# Reading an antibody interface on ClpS, mutant by mutant

The surface this binder covers is made of helices and neighbouring loops, with acidic and basic side chains set among nonpolar ones. It belongs to ClpS, the ATP-dependent Clp protease adaptor protein from Saprospira, and the binder is an antibody Fv. All structures and outcomes here are model predictions, untested by experiment.

Target: MWKEPAIFSQRKEYHEEEEVLLMDPLKDEIKLLVYNDDHNTFDWVIESFMEVCGHTSIQAEQLSYMIHFNGKAVVKTGTKAKLKPMKEALLDRGLSAVLED

Starting design: VH: EVQLQESGPSLVKPSQTLSLTCSVTGDSISSGALSWIRKFPGNKLEYMGYIHFRGNTYYHPSLKSRISITRDTSKNQHYLQLSSVTTEDTATYYCANLHKGYWGEGTLVTVSA VL: DIVLTQSPATLSVTPGDSVSLSCRASQSVDYFLHWYQQKSHESPRLLIKYAKKLESGIPSRFSGSGSGTDFTLSINSVETEDFGMYFCQQNFSRPYTFGGGTKLEIK

Here is the predicted structure of the unmutated complex.
């Protein structure tokens, strides 16, 4: 039941979670981004974030909606060593993942 | 439901190009990358590469000069080409959707003069 | 390349025994380590993903543990259908690699 009314993105609750995800206590932190596509289902994207990146179902669902509505989202931050295997696993699953400094 | 089946010649001569087809049946091609893996005599497995549904590819560096992975989405088929084969390319070749756990039955290709 | 070393190469057991199979990585693969079973004349079958996540449809007698460089596949009370080859596989760093395998055979 993927409804699109004003439940998501740009809400206070959404922004607070986004702020927590953007904390950067270390140098050389980079971003794992995922871009929207018209191929993958919401359920597959959610499962992929939970399995590959360790997100909760709530986090994974929110990220999936951000990507759907905004075209992309930062899915995780961290060192290149931590994020590169996640990027490659998401690519293996058919998602459009990139690393960005 | 989803089935993958490799097909192609079982015998290839050295210096020729090995060409295999992976046919996907069942539901429409699931999202994700289709990978090719081979198993050498002696049970050594090698990940050869993949093609993403948008057409991007990854190839194992040792094969990069000889390998091509392509697809025809209208036929639900994927293709492996490996040029300039030697007897060291004798193996059972699999296509697989690794993240969903679907593997083809595998096809033995012998490279022999 | 990351080398995955599996031990023992062969493990002979009686049905009902409990066993552990080892996979050691030459460098850390974090939790990006997966376990496959391959029986004679069959395709590989995914058992465990991401070190410890049991794949859907796999019996609960299978479990995985470990992280970093040392990983274990455990089978509690081996059944006759469990005999065959077991491989570990890493997708932490390209090129992705497989271990050499452990053969589980009847004593």
């Amino acid at each position: 039941m993927w409804k699109e009314p004003a439940i998501f993105s740009q809400r206070k609750e959404y922004h607070e979670e986004e702020e927590v995800l953007l904390m950067d206590p270390l140098k050389d932190e980079i971003k794992l981004l995922v871009y929207n596509d018209d191929h993958n289902t919401f359920d597959w994207v959610i499962e992929s974030f939970m399995e590959v990146c360790g997100h909760t179902s709530i986090q994974a669902e929110q990220l999936s909606y951000m990507i759907h509505f905004n075209g992309k989202a930062v899915v995780k931050t961290g060192t290149k060593a931590k994020l590169k295997p996640m990027k490659e696993a998401l690519l293996d699953r058919g998602l459009s993942a990139v690393l960005e400094d | 439901e989803v089935q993958l089946q490799e097909s192609g010649p079982s015998l290839v001569k050295p210096s020729q190009t090995l060409s295999l087809t992976c046919s996907v049946t069942g539901d429409s091609i699931s999202s994700g990358a289709l990978s090719w893996i081979r198993k050498f005599p002696g049970n050594k497995l090698e990940y050869m590469g993949y093609i993403h549904f948008r057409g991007n590819t990854y190839y194992h560096p040792s094969l990069k000069s000889r390998i091509s992975i392509t697809r025809d989405t209208s036929k639900n088929q994927h293709y492996l080409q490996l040029s300039s084969v030697t007897t060291e390319d004798t193996a059972t070749y699999y296509c697989a959707n690794l993240h969903k756990g679907y593997w083809g039955e595998g096809t033995l290709v012998t490279v022999s003069a | 390349d990351i080398v995955l070393t599996q031990s023992p190469a062969t493990l002979s057991v009686t049905p009902g025994d409990s066993v552990s199979l080892s996979c050691r990585a030459s460098q850390s693969v974090d939790y990006f380590l997966h376990w496959y079973q391959q029986k004679s004349h069959e395709s590989p079958r995914l058992l465990i993903k991401y070190a410890k996540k049991l794949e859907s449809g796999i019996p609960s007698r299978f479990s995985g543990s470990g992280s970093g460089t040392d990983f274990t596949l455990s089978i509690n009370s081996v059944e006759t259908e469990d005999f065959g080859m077991y491989f570990c596989q890493q997708n932490f760093s390209r090129p992705y690699t497989f271990g050499g395998g452990t053969k589980l055979e009847i004593k």

H: and L: mark the binder's heavy and light chains, and residues without a prefix belong to the target. Numbering runs sequentially along each chain. Each mutant is made from, and compared with, the best design so far.

## 1. What do H:F53S and L:K53Q do?

H:F53, in CDR-H2, rests against H39 and G94. L:K53, in CDR-L2, hydrogen-bonds to the backbone of E51.

Result: The mutant ranks better, and both replacements carry forward. H:S53 only grazes G94, while L:Q53 keeps the backbone bond and adds packing against E51. Elsewhere, H:Y50 gains a hydrogen bond to D92 and L:Y50 meets V52, though H:H99 and L:Y96 lose contacts with D92. The benefit may come from this wider resettling.

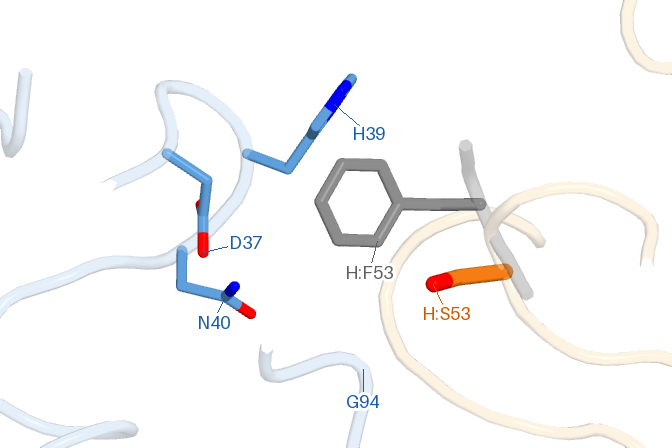
H:F53S near D37, H39, N40 and G94, with the old side chain gray, the new one orange and target residues blue. In every panel, a dashed line is a polar contact in that particular model; the description keeps to bonds found in a majority of the models.

## 2. How do H:A33S and H:H52N fare?

H:A33, in CDR-H1, lies against D92, and their backbones share a hydrogen bond. H:H52 touches L91 and bonds to its backbone.

Result: This pair comes out ahead in the prediction and is kept. H:S33 and H:N52 preserve bonds to the same target backbones, and H:N52 now leans on G94. H:R54 gains contact with H39 and G94, and H:S31 with W44, while L:Q53 loses its packing on E51. Small polar side chains may let the heavy-chain loops sit closer.

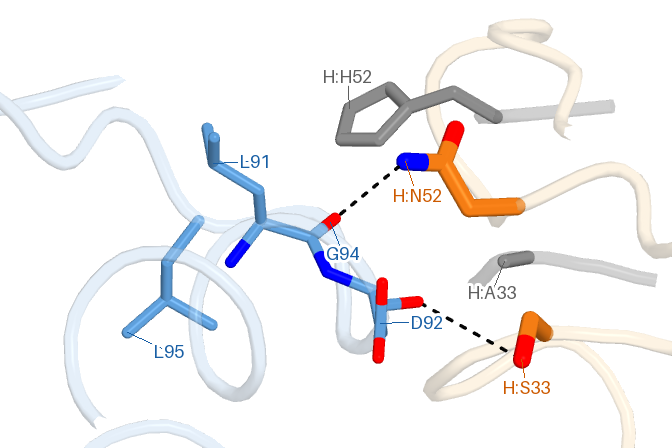
H:H52N and H:A33S beside L91, D92, G94 and L95.

## 3. What happens with H:G32V and L:K49H?

H:G32 skims W44, D92 and R93. L:K49, a framework residue, lies against E51 and forms a salt bridge with it.

Result: The mutant is predicted to bind worse and is dropped. H:V32 finds no lasting contact, and L:H49 only brushes E51 and R93. The H:S31 contact with W44 and the L:Q53 backbone bond also go. Histidine is short and mostly neutral, so a likely cost is the lost salt bridge, with acidic L:E55 now close to E51.

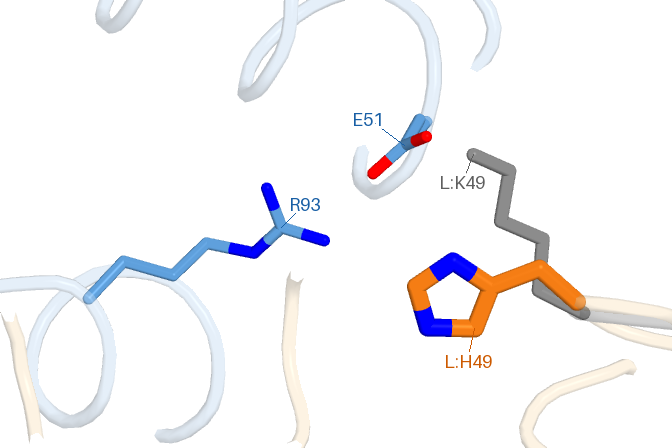
L:K49H next to E51 and R93.

## 4. What about H:S33T, H:Y50K and H:N52Y?

H:S33 bonds to the backbone of D92, and H:Y50 both packs against D92 and hydrogen-bonds to it. H:N52 bonds to the L91 backbone and touches G94.

Result: The trio ranks worse and is set aside. H:T33 keeps its bond, H:K50 forms a salt bridge with D92, and H:Y52 bonds to E88 while resting on L91. However, H:R54 loses its packing on H39 and G94, and H:S31 leaves W44. The new polar contacts apparently fail to repay that shift.

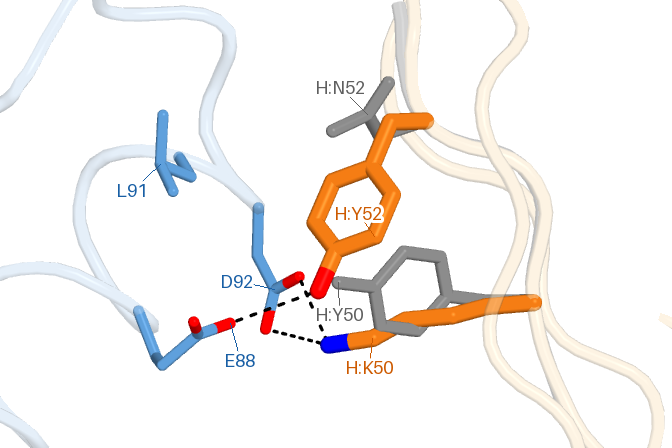
H:N52Y and H:Y50K near E88, L91 and D92, with the old binder laid onto the new pose.

## 5. Where do H:H99L and L:F92L lead?

H:H99, in CDR-H3, nestles against W44, D92 and R93. L:F92, in CDR-L3, covers P85.

Result: The prediction puts this mutant far behind, and it is discarded. It has no reliable pose, so new contacts cannot be read. Flat rings may fit these sites better than branched leucine, but either replacement could be responsible.

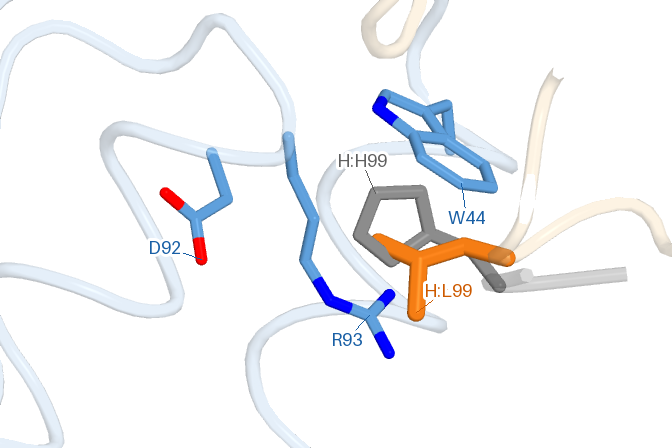
H:H99L with W44, D92 and R93.

## 6. What follows from H:S53P and L:Y31E?

H:S53 sits lightly by H39, N40, R93 and G94. L:Y31, in CDR-L1, hydrogen-bonds to the backbone of V52.

Result: Predicted binding is worse, so neither stays. H:P53 gains packing on R93 and G94, but L:E31 holds no stable contact. Glutamate cannot normally donate a hydrogen bond as tyrosine does, which may explain the loss; proline may also constrain its loop.

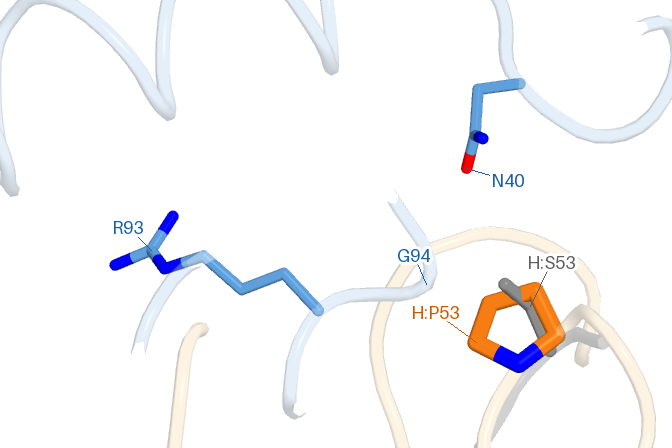
H:S53P beside N40, R93 and G94.

## 7. What do H:R54K, H:L98S and L:V29I change?

H:R54 forms a salt bridge with D37, lies against H39 and G94, and hydrogen-bonds to S96. Neither H:L98 nor L:V29 touches the target consistently.

Result: The mutant comes out ahead in the prediction, and all three replacements carry forward. H:K54 retains the H39, G94 and S96 contacts but gives up the salt bridge. H:S98 and L:I29 remain off the target. The contacts do not explain the gain.

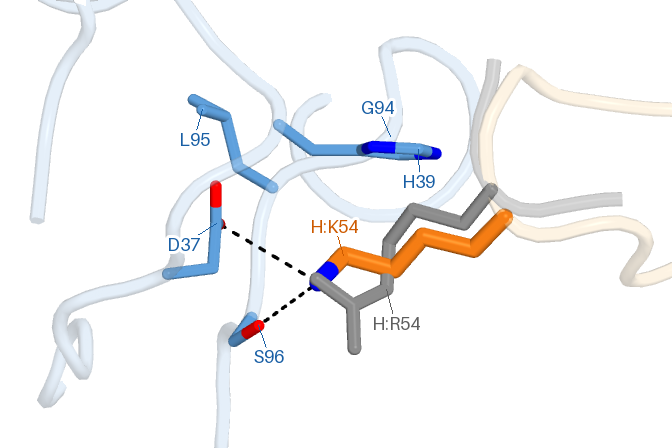
H:R54K among D37, H39, G94, L95 and S96.

## 8. How do H:H99Y and L:Q53H compare?

H:H99 sits against W44, D92 and R93, while L:Q53 bonds to the E51 backbone.

Result: This pair ranks worse and is not kept. H:Y99 preserves the packing and adds a bond to the D92 backbone, and H:K54 gains contacts with D37 and G94. L:H53, however, loses its hold on the target. That lost bond may outweigh the additions, or tyrosine may fit less comfortably than its contacts suggest.

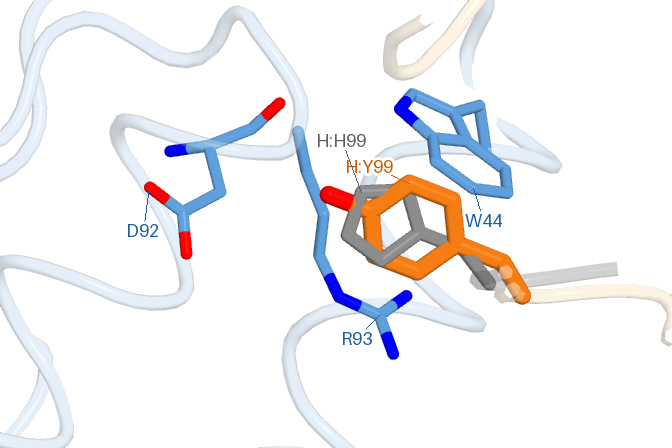
H:H99Y against W44, D92 and R93.

## 9. What comes of L:Y50Q and L:F92Y?

L:Y50, in CDR-L2, lies across E51 and V52. L:F92 rests on P85.

Result: The mutant is predicted to bind far worse and is dropped. L:Q50 trades the ring's packing for a bond to the E51 backbone, while L:Y92 still covers P85. Uncovering nonpolar V52 is a plausible cost, though the added hydroxyl on L:Y92 could also matter.

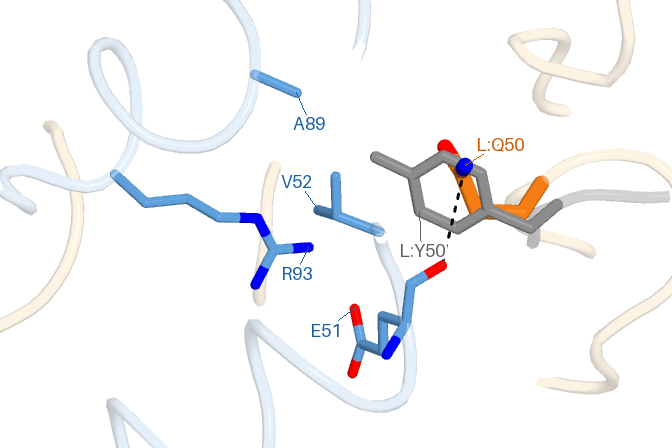
L:Y50Q near E51, V52, A89 and R93.

## 10. What is the effect of L:D30N and L:F32Y?

L:D30 forms a salt bridge with K82. L:F32 sits on the nonpolar pair P85 and M86.

Result: These replacements fall behind in the prediction and are left out. Neutral L:N30 no longer holds K82. L:Y32 stays on P85 but exchanges packing on M86 for a bond to its backbone. Lost charge pairing and a polar group on a greasy patch could both contribute.

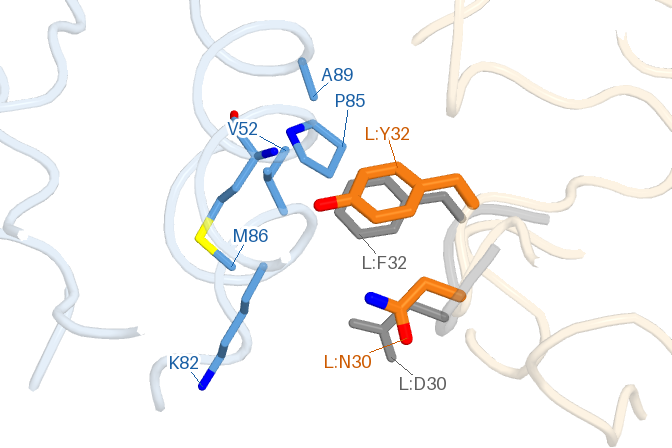
L:F32Y and L:D30N with V52, K82, P85, M86 and A89.

## 11. How do H:Y50V and L:K49R perform?

H:Y50 offers D92 a ring and a hydrogen bond. L:K49 pairs with E51.

Result: The mutant ranks worse, so the best design so far stands. H:V50 hardly reaches D92, and L:Y96 loses its packing there too. L:R49 keeps the salt bridge but brings its positive charge near R93. A looser grip on D92 and charge repulsion are both plausible causes.

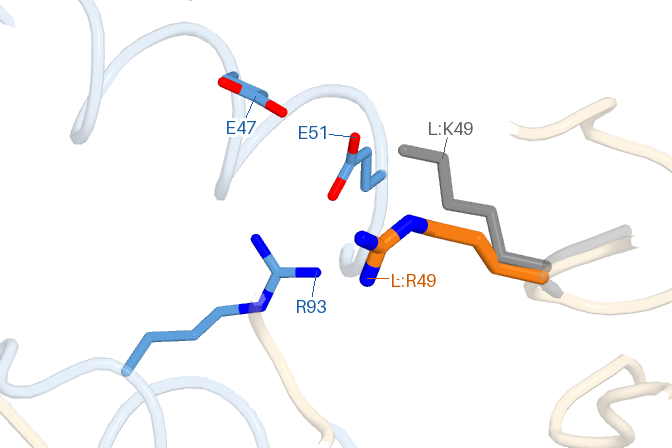
L:K49R near E47, E51 and R93.

## 12. What happens with H:S53Y and L:R94K?

H:S53 now has a backbone hydrogen bond with H39. L:R94 forms a salt bridge with D92.

Result: The ranking is about level, and the pair is not adopted. H:Y53 packs against H39 instead, L:K94 bridges to both E88 and D92, and H:K54 gains a bond to the G94 backbone. Both positions may tolerate alternatives, unless opposing effects cancel.

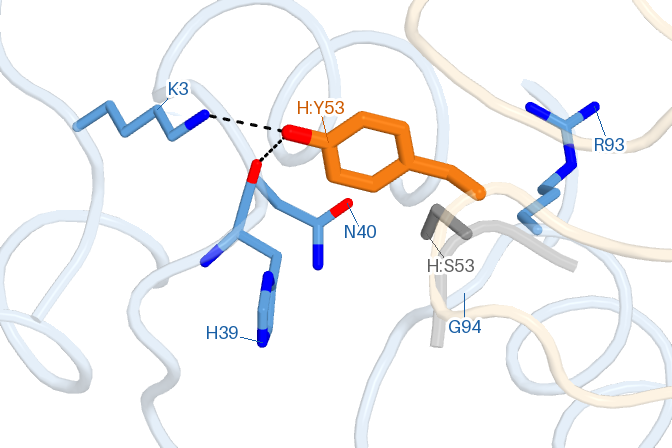
H:S53Y with K3, H39, N40, R93 and G94.

## 13. What about H:G32D, H:S53D and L:Y96L?

H:G32 grazes W44 and R93, and H:S53 bonds with H39. L:Y96 presses against D92 and hydrogen-bonds to it.

Result: This mutant ranks far worse and is discarded, with no dependable pose to inspect. Leucine cannot supply tyrosine's hydrogen bond, and added aspartates may be unwelcome on a surface bearing D37 and D92. Their separate effects are unknown.

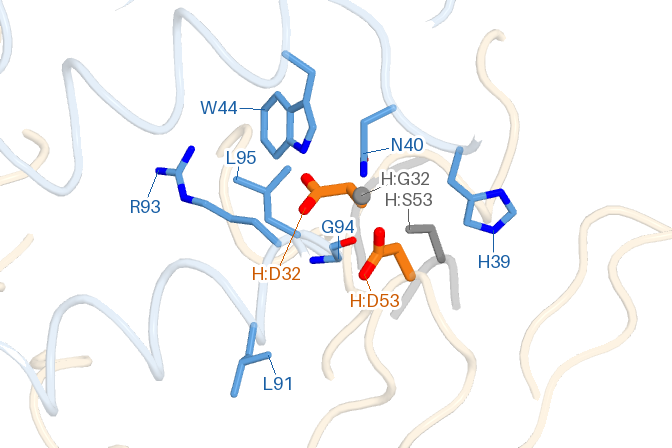
H:S53D and H:G32D near H39, N40, W44, R93 and G94, with the mutant laid onto the earlier design's pose.

## 14. Where do H:S33D, H:S53Q and H:K100W lead?

H:S33 bonds to the D92 backbone, H:S53 bonds with H39, and H:K100 lies against W44.

Result: Predicted binding is far worse, and none is retained. The model cannot place this binder with confidence. An aspartate beside D92 could repel it, and tryptophan could crowd W44, but both explanations are conjecture.

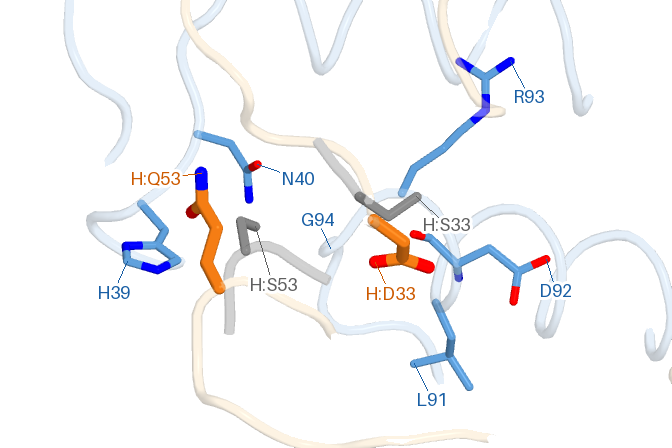
H:S53Q and H:S33D near H39, N40, L91, D92, R93 and G94, with the mutant laid onto the earlier design's pose.

## 15. What do H:Y50K and H:H99Q do?

H:Y50 packs against and bonds to D92. H:H99 spans W44, D92 and R93.

Result: The pair comes out behind in the prediction and is dropped. H:K50 touches D92 and forms a salt bridge, while H:Q99 keeps D92 and R93 but loses W44. L:Q53 gains packing on E51, yet H:N52 leaves G94, L:D30 loses K82, and L:Y96 stops packing on D92. As in mutant 4, a salt bridge here seems not to offset losses elsewhere.

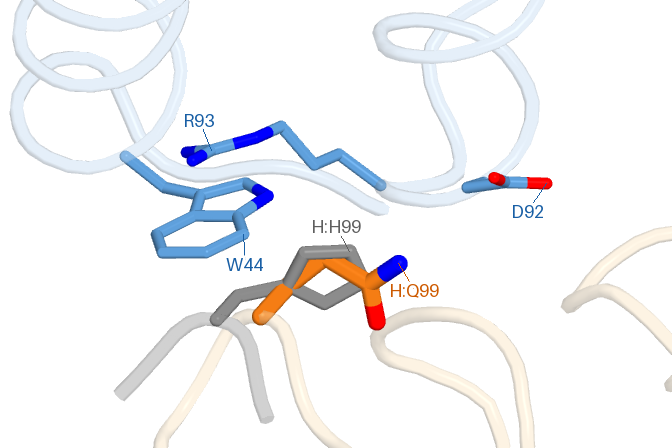
H:H99Q beside W44, D92 and R93.

## The best design overall

Mutant 7 ranks far better than the start and has a confidently predicted interface. It carries H:A33S, H:H52N, H:F53S, H:R54K, H:L98S, L:V29I and L:K53Q.

Final design: VH: EVQLQESGPSLVKPSQTLSLTCSVTGDSISSGSLSWIRKFPGNKLEYMGYINSKGNTYYHPSLKSRISITRDTSKNQHYLQLSSVTTEDTATYYCANSHKGYWGEGTLVTVSA VL: DIVLTQSPATLSVTPGDSVSLSCRASQSIDYFLHWYQQKSHESPRLLIKYAKQLESGIPSRFSGSGSGTDFTLSINSVETEDFGMYFCQQNFSRPYTFGGGTKLEIK

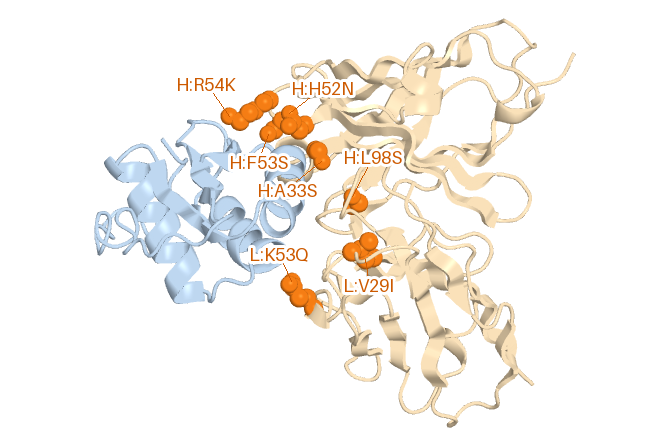
The whole final complex, with the target pale blue, the binder pale orange and side chains that differ from the start as orange spheres.

## What this target wants

Every mutant combines replacements, so these preferences are inferences. The predictions favor a polar cluster around D92: tyrosines at H:50 and L:96, serine at H:33, and a positive side chain at L:94. Beside it, histidine at H:99 meets W44 and R93, and H:K100 also lies on W44. Along the target's loops, they favor asparagine at H:52 and lysine at H:54, while H:53 appears to accept serine or tyrosine.

On the light chain, the favored pattern is phenylalanines at L:32 and L:92 over P85, and tyrosine at L:50 over E51 and V52. L:Y31 and L:Q53 bond to the target backbone, while L:K49 pairs with E51 and L:D30 with K82.

The predictions argue against removing these rings or charge pairs, replacing H:G32, or adding acidic residues near D92. An extra hydrogen bond or salt bridge is not enough reason to give up existing packing.